An arginine on a helix of the target, a ParE-like toxin from a type II bacterial toxin-antitoxin system, offers a binder both a positive charge to pair with and a long side chain to lie against. Here the binder is a nanobody, followed through a ranked series of variants. Every structure and outcome described comes from computation, with nothing measured.

Target sequence: MTDIKIWQMPAFKKAYKKLPSTHMLVVDEAIRAIVNNPSIGEEKKGDLSGVSVYKFKINHQQMLLAYEWDYENRILLALGVHENFYRDLKGKQ

Starting nanobody: EVQLVESGGGVVQPGGSLRLSCAASGFTIRGFILYWYRQAAGIERELIASITVRGFQLYVDSVKGRFTISRDNSENTMYLQMNSLRAEDTGLYYCTAFDWDPSGDVPNARDYWGQGTLVTVSS

Modelled complex:
């Protein structure tokens, strides 16, 4: 059993707090997936090297969760929709 | 010692009902999101139902209307009422519990799993 720690950057925390309860449930499951399998997201290159992005859907809306990880940590960077997500992610690091 | 122990599995005919229980020890379920997964032979575990800390329920389409998840925080136990059972519901049923602290005060995530209880639906 691995003692995983979850850390939140301000952009993620702000986005998460704005979610309705039904969306929080789906995002919580995405977080759980990242905790259990941190390679589930796509590893990014270039300016976002070291960042992984996990794509999932809430109803019909595609959501992106950006994170970093190592063997015991998951650092939740940002949560958003596809448009402008990567630009905002670069500005918030 | 943290444990989740499932019970209530067994052999039942198609159209029948079973009620699964998931008893927790070593922690209180009050702050956890609770889930039921099932695993048929040769297939990966699949999520079938979840219930939030506040009692909001979510089901996959294949069980919606037939299964009901519930929680009783005072008994530290979760339940799955399974009605109108079908052969494809046969499998090993796991209860699980997950929490994390959105406030960031406590970074440790907790993800607990039971050992499973077998449900067999056959004539």
């Amino acid at each position: 059993m691995t003692d995983i720690k979850i850390w939140q950057m301000p952009a993620f925390k702000k986005a998460y707090k704005k979610l309705p309860s039904t969306h929080m449930l789906v995002v919580d499951e995405a977080i759980r997936a990242i905790v259990n399998n941190p390679s589930i997201g796509e590893e990014k290159k270039g300016d976002l090297s070291g960042v992984s992005v996990y794509k999932f859907k809430i109803n019909h809306q595609q959501m992106l969760l950006a994170y970093e990880w190592d063997y015991e940590n998951r650092i939740l960077l940002a949560l958003g929709v596809h448009e402008n997500f990567y630009r905002d992610l670069k500005g918030k690091q | 010692e943290v444990q989740l122990v499932e019970s209530g599995g067994g052999v039942v005919q198609p159209g029948g009902s079973l009620r699964l229980s998931c008893a927790a020890s070593g922690f209180t379920i009050r702050g956890f999101i609770l889930y039921w997964y099932r695993q048929a032979a040769g297939i990966e575990r699949e999520l079938i139902a979840s219930i939030t800390v506040r009692g909001f329920q979510l089901y996959v389409d294949s069980v919606k209307g037939r299964f009901t998840i519930s929680r009783d925080n005072s008994e530290n136990t979760m339940y799955l009422q399974m009605n109108s059972l079908r052969a494809e519901d046969t499998g090993l049923y796991y209860c699980t519990a997950f929490d994390w602290d959105p406030s960031g005060d406590v970074p440790n995530a907790r993800d607990y799993w039971g050992q499973g209880t077998l449900v067999t639906v056959s004539s």

Numbering runs sequentially along each chain, without an antibody scheme. The arginine is target R32, met by the nanobody's Y35, T96, F98 and D111. In CDR3, the third binding loop, W100 nestles among target I6, Q8, Y16, I31 and L76 and hydrogen-bonds to target D28. Each round makes replacements in the nanobody and is compared with the parent sequence, meaning the best design so far.

Round 1 combines Y35→E, D111→L and Y112→D, and ranks far worse. In the parent sequence, Y35 of CDR1 hydrogen-bonds to target E29, D111 forms a salt bridge with target R32, and Y112 grazes that arginine. The variant cannot be placed reliably, so its contacts are unknown. Plausibly, glutamate repels target E29, while leucine forfeits the salt bridge.

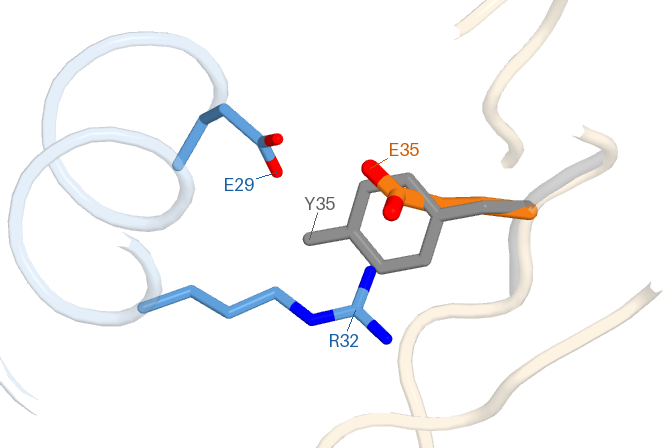
Y35→E overlaid on the earlier pose near target E29 and R32, with the old side chain gray, the new one orange and target residues blue. In every panel, a dashed line is a polar contact in that particular model; the description keeps to bonds found in a majority of the models.

Round 2, I33→T with F98→W, comes out about level. In CDR1, threonine gives up the isoleucine's contact with target D28, while in CDR3 the larger ring reaches beyond target R32 to D28 and I31. Loss and gain may cancel, and neither replacement is kept.

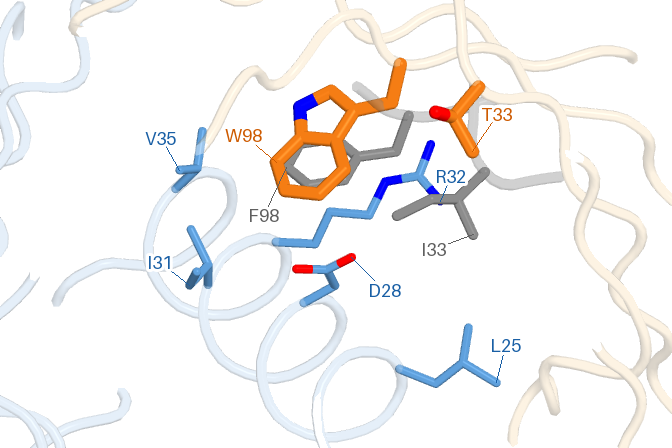
F98→W and I33→T beside target L25, D28, I31, R32 and V35.

With W100→F, P102→I and S103→F, round 3 ranks worse. Phenylalanine lacks the ring NH that tryptophan offers target D28. P102 and S103 make backbone hydrogen bonds with target Q8 and K13 respectively, which bulkier residues might disturb, although the new arrangement is uncertain.

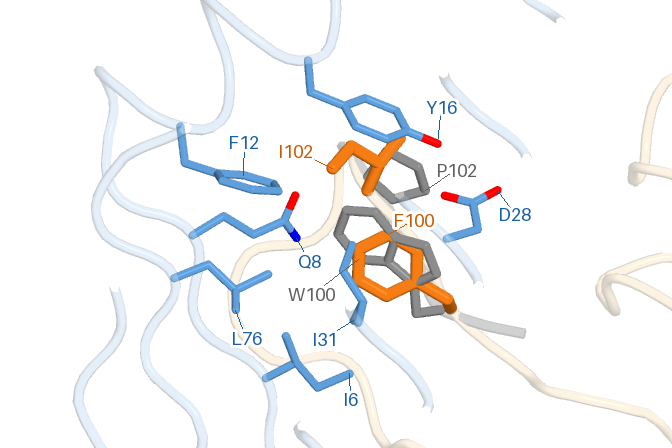
W100→F and P102→I among target I6, Q8, F12, Y16, D28, I31 and L76.

Round 4 brings Y35→N, S103→P and N108→D, and comes out behind in the prediction. Asparagine is probably too short to span target E29 and R32 as Y35 does, and proline restricts the backbone near target K13. N108 only skims target D3 and I4, but an acid there could be repelled by the aspartate. No dependable structure tests these ideas.

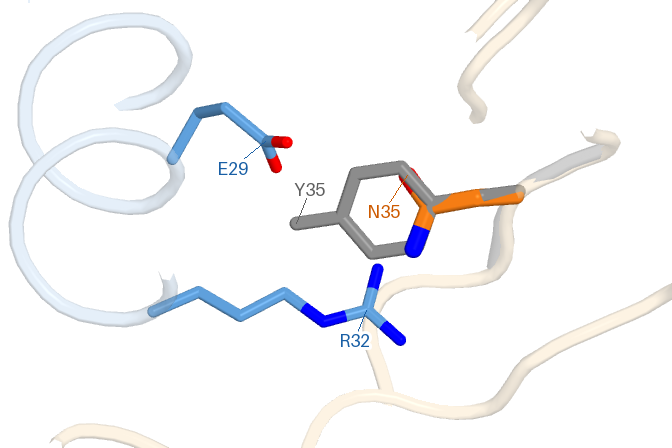
Y35→N overlaid on the earlier pose, with target E29 and R32.

F98→W, W100→L and Y112→W make up round 5, which ranks worse. F98 and, more faintly, Y112 touch target R32 in the parent sequence; the variant's placement is unresolved. Since F98→W appeared in a level result earlier, suspicion falls on leucine, which has neither the breadth of W100 nor its hydrogen-bond donor.

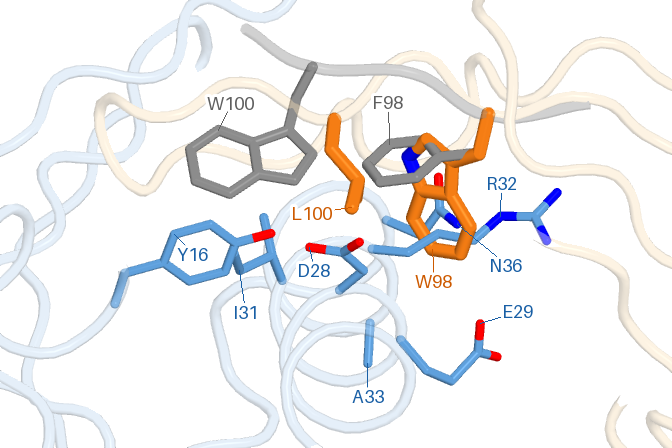
W100→L and F98→W overlaid on the earlier pose, near target residues including Y16, D28, I31 and R32.

Round 6 tries S50→F, T96→V and S103→T, and falls behind. Valine matches threonine's shape but has no hydroxyl to bond with target R32. Phenylalanine adds bulk where S50 brushes target L25, and threonine adds a branch near target K13. With no trustworthy model of this complex, the cause stays open.

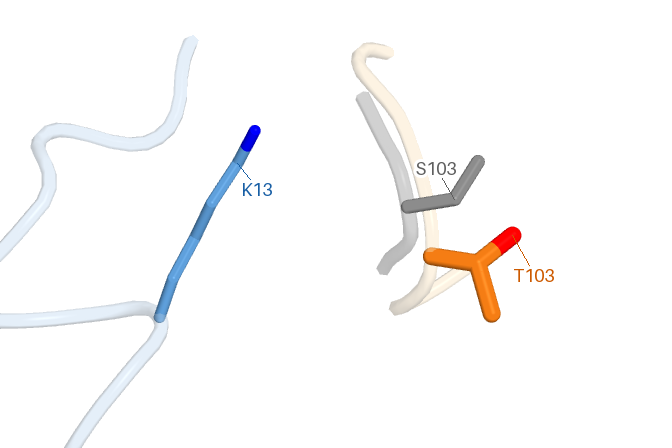
S103→T beside target K13.

In round 7, A97→Y with W100→Y ranks worse. A97 scarcely reaches target R32, and a large ring there might crowd the base of CDR3. Tyrosine at 100 can donate a hydrogen bond, but with a different geometry that may not suit target D28. Where this variant sits is unclear.

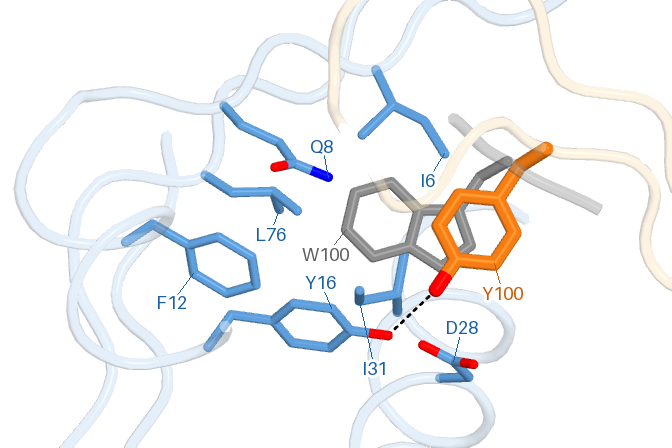
W100→Y among target I6, Q8, F12, Y16, D28, I31 and L76.

Round 8 pairs F56→Y with Y112→S and comes out behind. F56 in CDR2 only glances off target L25, as Y112 does off target R32, and the variant has no reliable placement. These contacts do not explain the result. The starting nanobody is still the parent sequence.

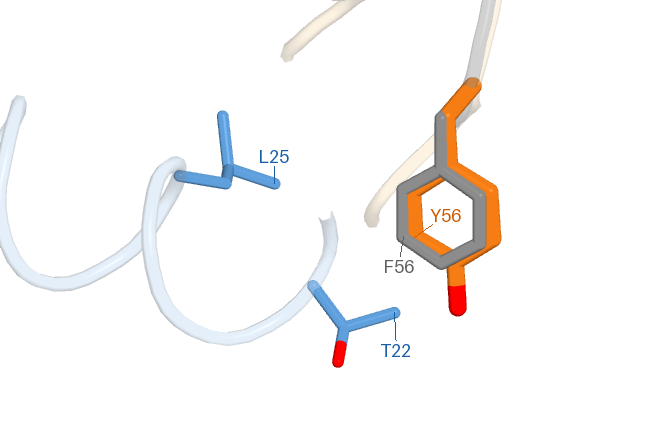
F56→Y overlaid on the earlier pose, with target T22 and L25.

Round 9 pairs L58→I with A109→I and ranks far better. In CDR2, I58 keeps the contact with target L25 and adds target S21. I109 retains the backbone pairing with target I4 while extending its packing from target I6 to I4 and V35. Elsewhere, F56 settles against target S21, and D111 and W113 against target R32. A closer overall fit may account for the gain, though neither replacement is tested alone. Both enter the parent sequence.

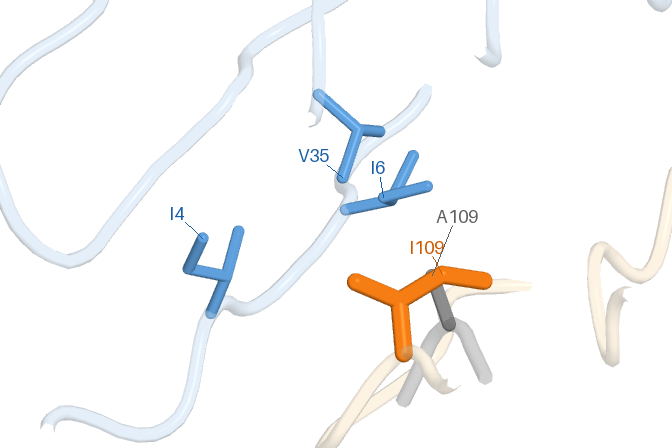
A109→I beside target I4, I6 and V35.

W100→F, I109→L and D111→E put round 10 far behind in the prediction. Each preserves chemical class, yet phenylalanine cannot bond to target D28, leucine branches differently beside target I4, I6 and V35, and glutamate lengthens the reach toward target R32 and N36. Exact shape seems to matter, although the new contacts cannot be determined.

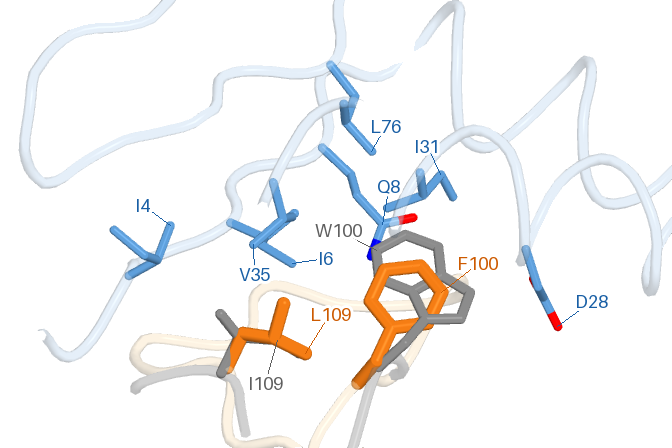
W100→F and I109→L among target I4, I6, Q8, D28, I31, V35 and L76.

Round 11 introduces S103→D, P107→S and I109→A, and comes out ahead. D103 turns a faint contact with target K13 into a backbone hydrogen bond, and A109 keeps the isoleucine's partners. Serine has the backbone NH that proline lacks, and S107 now pairs with the backbone of target I6, where P107 merely skirted target I4 and K5. Nearby, D105 leaves target W7, pairs backbones with target Q8 and forms a salt bridge to target K13. CDR3 thus lies along the target's strand like an extra strand of a sheet, a likely source of the gain. All three replacements carry forward.

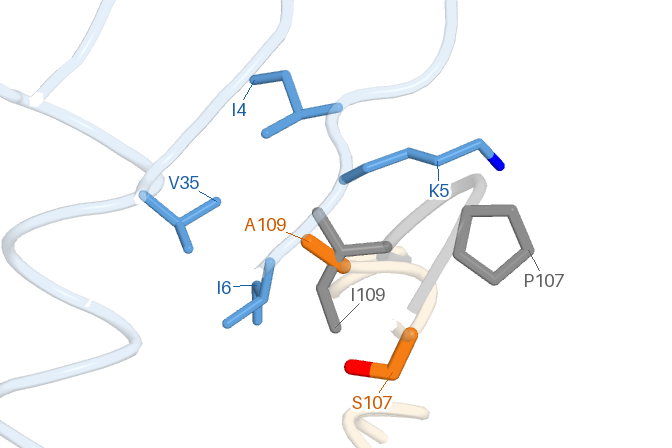
I109→A and P107→S along target I4, K5, I6 and V35.

With F56→L and S107→L, round 12 ranks far worse. L56 loses the ring's contact with target S21, while L107 preserves the backbone pairing with target I6. The lost contact may contribute, but hardly explains so large a drop.

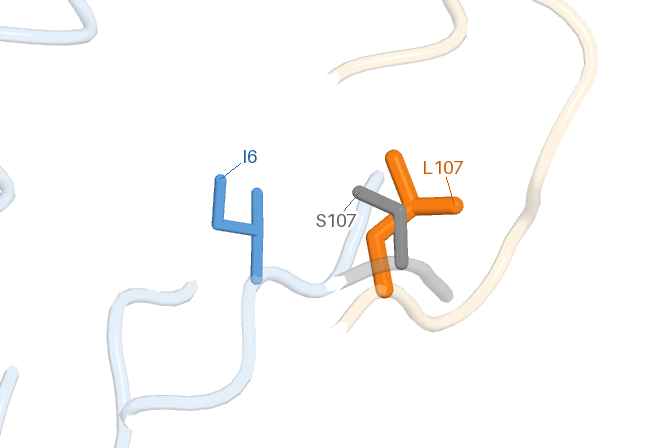
S107→L beside target I6.

Round 13 makes Y59→D, D103→Y and A109→Y, and lands far behind. D59 drops a marginal contact with target T22 and L25, and Y103 loses the backbone bond to target K13. Y109 keeps the alanine's contacts and adds a hydrogen bond to target N36, so an extra bond at one position does not guarantee a better design.

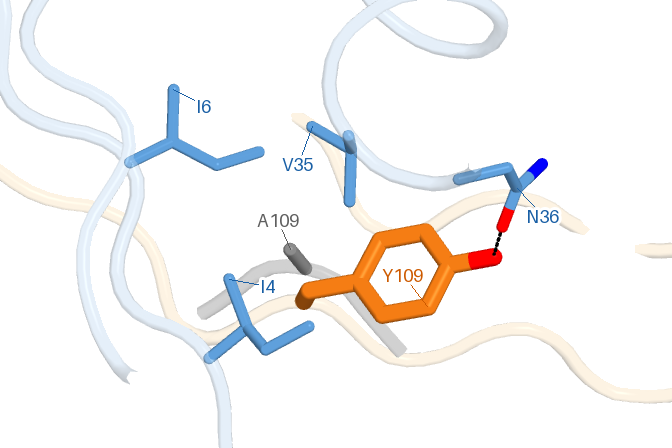
A109→Y beside target I4, I6, V35 and N36.

Y35→P, D101→R and D103→A leave round 14 ranking worse. The old residues bond to target D28, Q8 and K13 respectively. Now the nanobody sits differently, with P35 against target M9 and P10, R101 grazing target Y16, and A103 making backbone bonds with target Y16 and D28. This suggests that the original arrangement has lost its support.

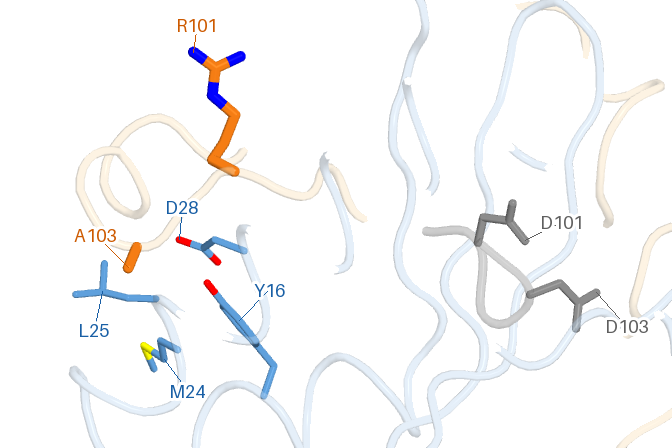
D103→A and D101→R near target Y16, M24, L25 and D28, with the old binder overlaid on the new pose.

Round 15, F56→Y with S107→T, comes out behind in the prediction. Y56 still rests on target S21, and T107 still pairs with the backbone of target I6. The contacts offer no explanation.

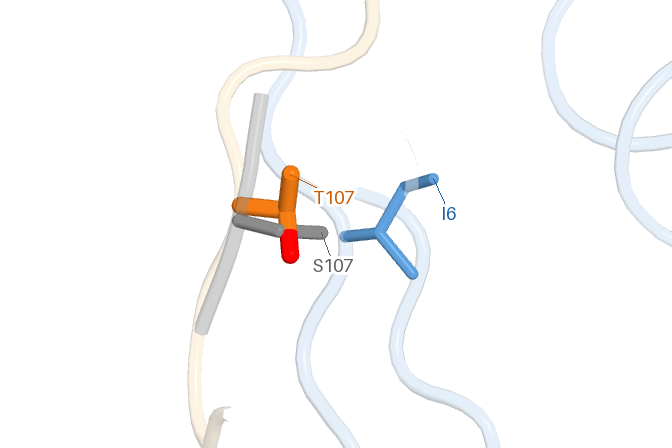
S107→T beside target I6.

In round 16, Y35→W, I58→F and Y59→L rank far worse. W35 stays against target R32 but loses the hydrogen bond and packing with target D28. F58 holds target L25 but not S21, and L59 has no lasting contact. In CDR3, F98 shifts from target I31 to V35, and D101 loses its backbone bond to target Q8. The larger side chains may fit the helix less well.

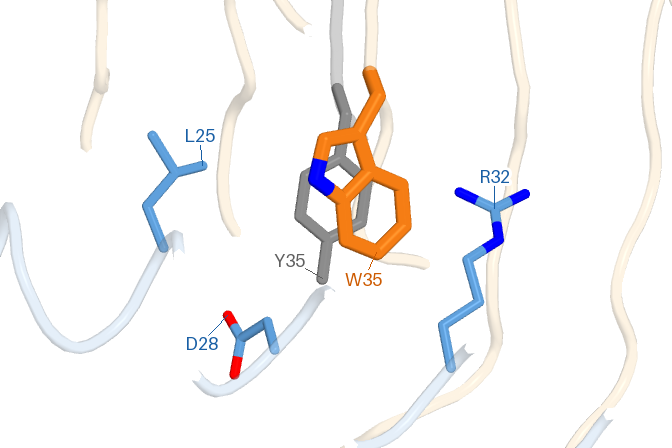
Y35→W beside target L25, D28 and R32.

Round 17 tests Y35→Q with D103→N and ranks worse. Q35 hydrogen-bonds to target R32, giving up tyrosine's bond to target D28 and its packing on both residues. N103 keeps the backbone bond to target K13 but has no charge. Either the missing ring or the missing charge could be responsible.

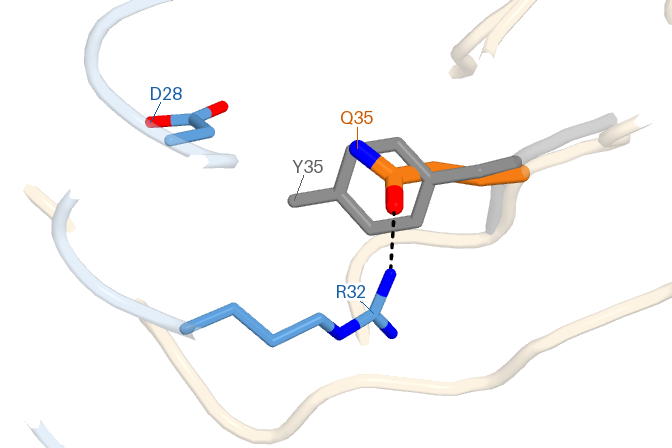
Y35→Q beside target D28 and R32.

F56→K, G104→S and A109→G put round 18 ahead in the prediction. K56 exchanges packing on target S21 for a hydrogen bond, a reasonable match for a polar residue, and S104 keeps the backbone bond to target Q8. G109 largely withdraws from target I4, I6 and V35, but N108 takes over the backbone pairing with target I4 and F98 reaches target V35. D101 loses its bond to target Q8. Glycine's flexibility may let the loop resettle, though its share is not isolated. All three join the parent sequence.

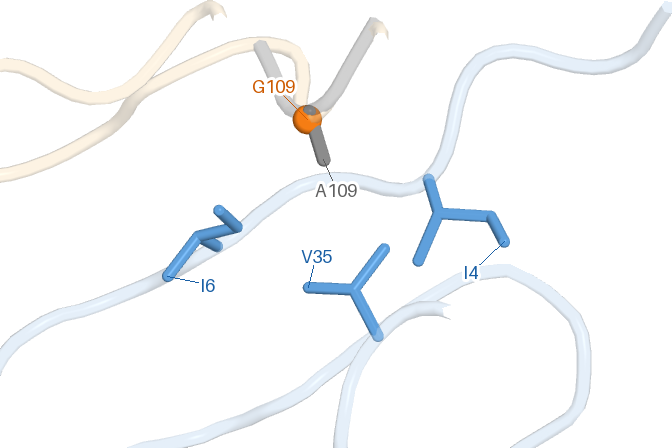
A109→G beside target I4, I6 and V35.

Round 19 combines Y35→R, Y59→F and D111→S, and ranks worse. R35 forms salt bridges with target D28 and E29 but brings its positive charge close to target R32. S111 only hydrogen-bonds to that arginine, losing the salt bridge and the bond to target N36, while F59 remains peripheral. Adding a like charge beside target R32 while removing its counter-charge probably outweighs the gains.

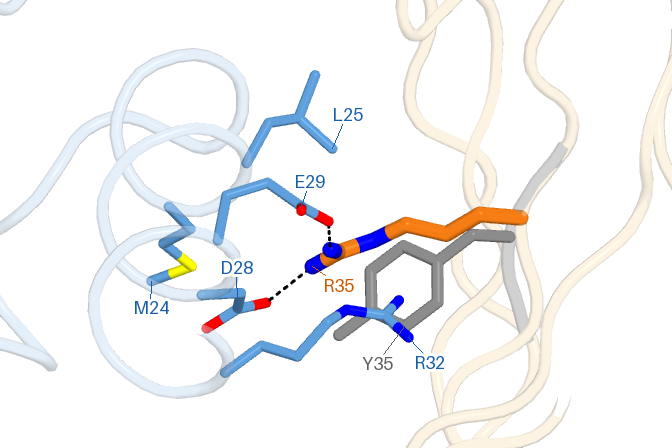
Y35→R among target M24, L25, D28, E29 and R32.

The best design overall comes from round 18 and ranks far better than the start. Its net replacements are F56→K, L58→I, S103→D, G104→S, P107→S and A109→G, and its interface is predicted with confidence.

Final nanobody: EVQLVESGGGVVQPGGSLRLSCAASGFTIRGFILYWYRQAAGIERELIASITVRGKQIYVDSVKGRFTISRDNSENTMYLQMNSLRAEDTGLYYCTAFDWDPDSDVSNGRDYWGQGTLVTVSS

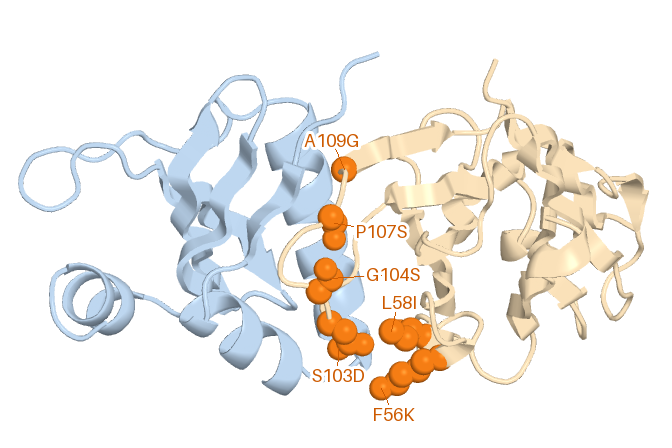
The whole final complex, with the target pale blue, the binder pale orange and side chains that differ from the start as orange spheres.

The predictions favor a binder whose CDR3 runs along the target's strand, with D105, S107 and N108 pairing backbones with target Q8, I6 and I4. Tryptophan at 100 appears to anchor the loop, filling the hydrophobic space between strand and helices while bonding to target D28. Charges are matched around it: D103 with target K17, D105 with target K13, and R110 with target D3. Position 109 needs no large side chain when other residues cover its contacts.

Along the helix, the predictions favor surrounding target R32 with the aromatic Y35, F98 and W113, the hydroxyl of T96 and the short acid D111. Framework Y37 bonds to target E29, the aliphatic L47 and I58 cover target L25, and K56 gives target S21 a polar partner. Because replacements always come in groups, the cautions are inferences: avoid proline at 107, where the backbone pairs, avoid uncompensated positive charge near target R32, and avoid replacing Y35, W100 or D111, since every variant that does so comes out behind, even with a close chemical relative.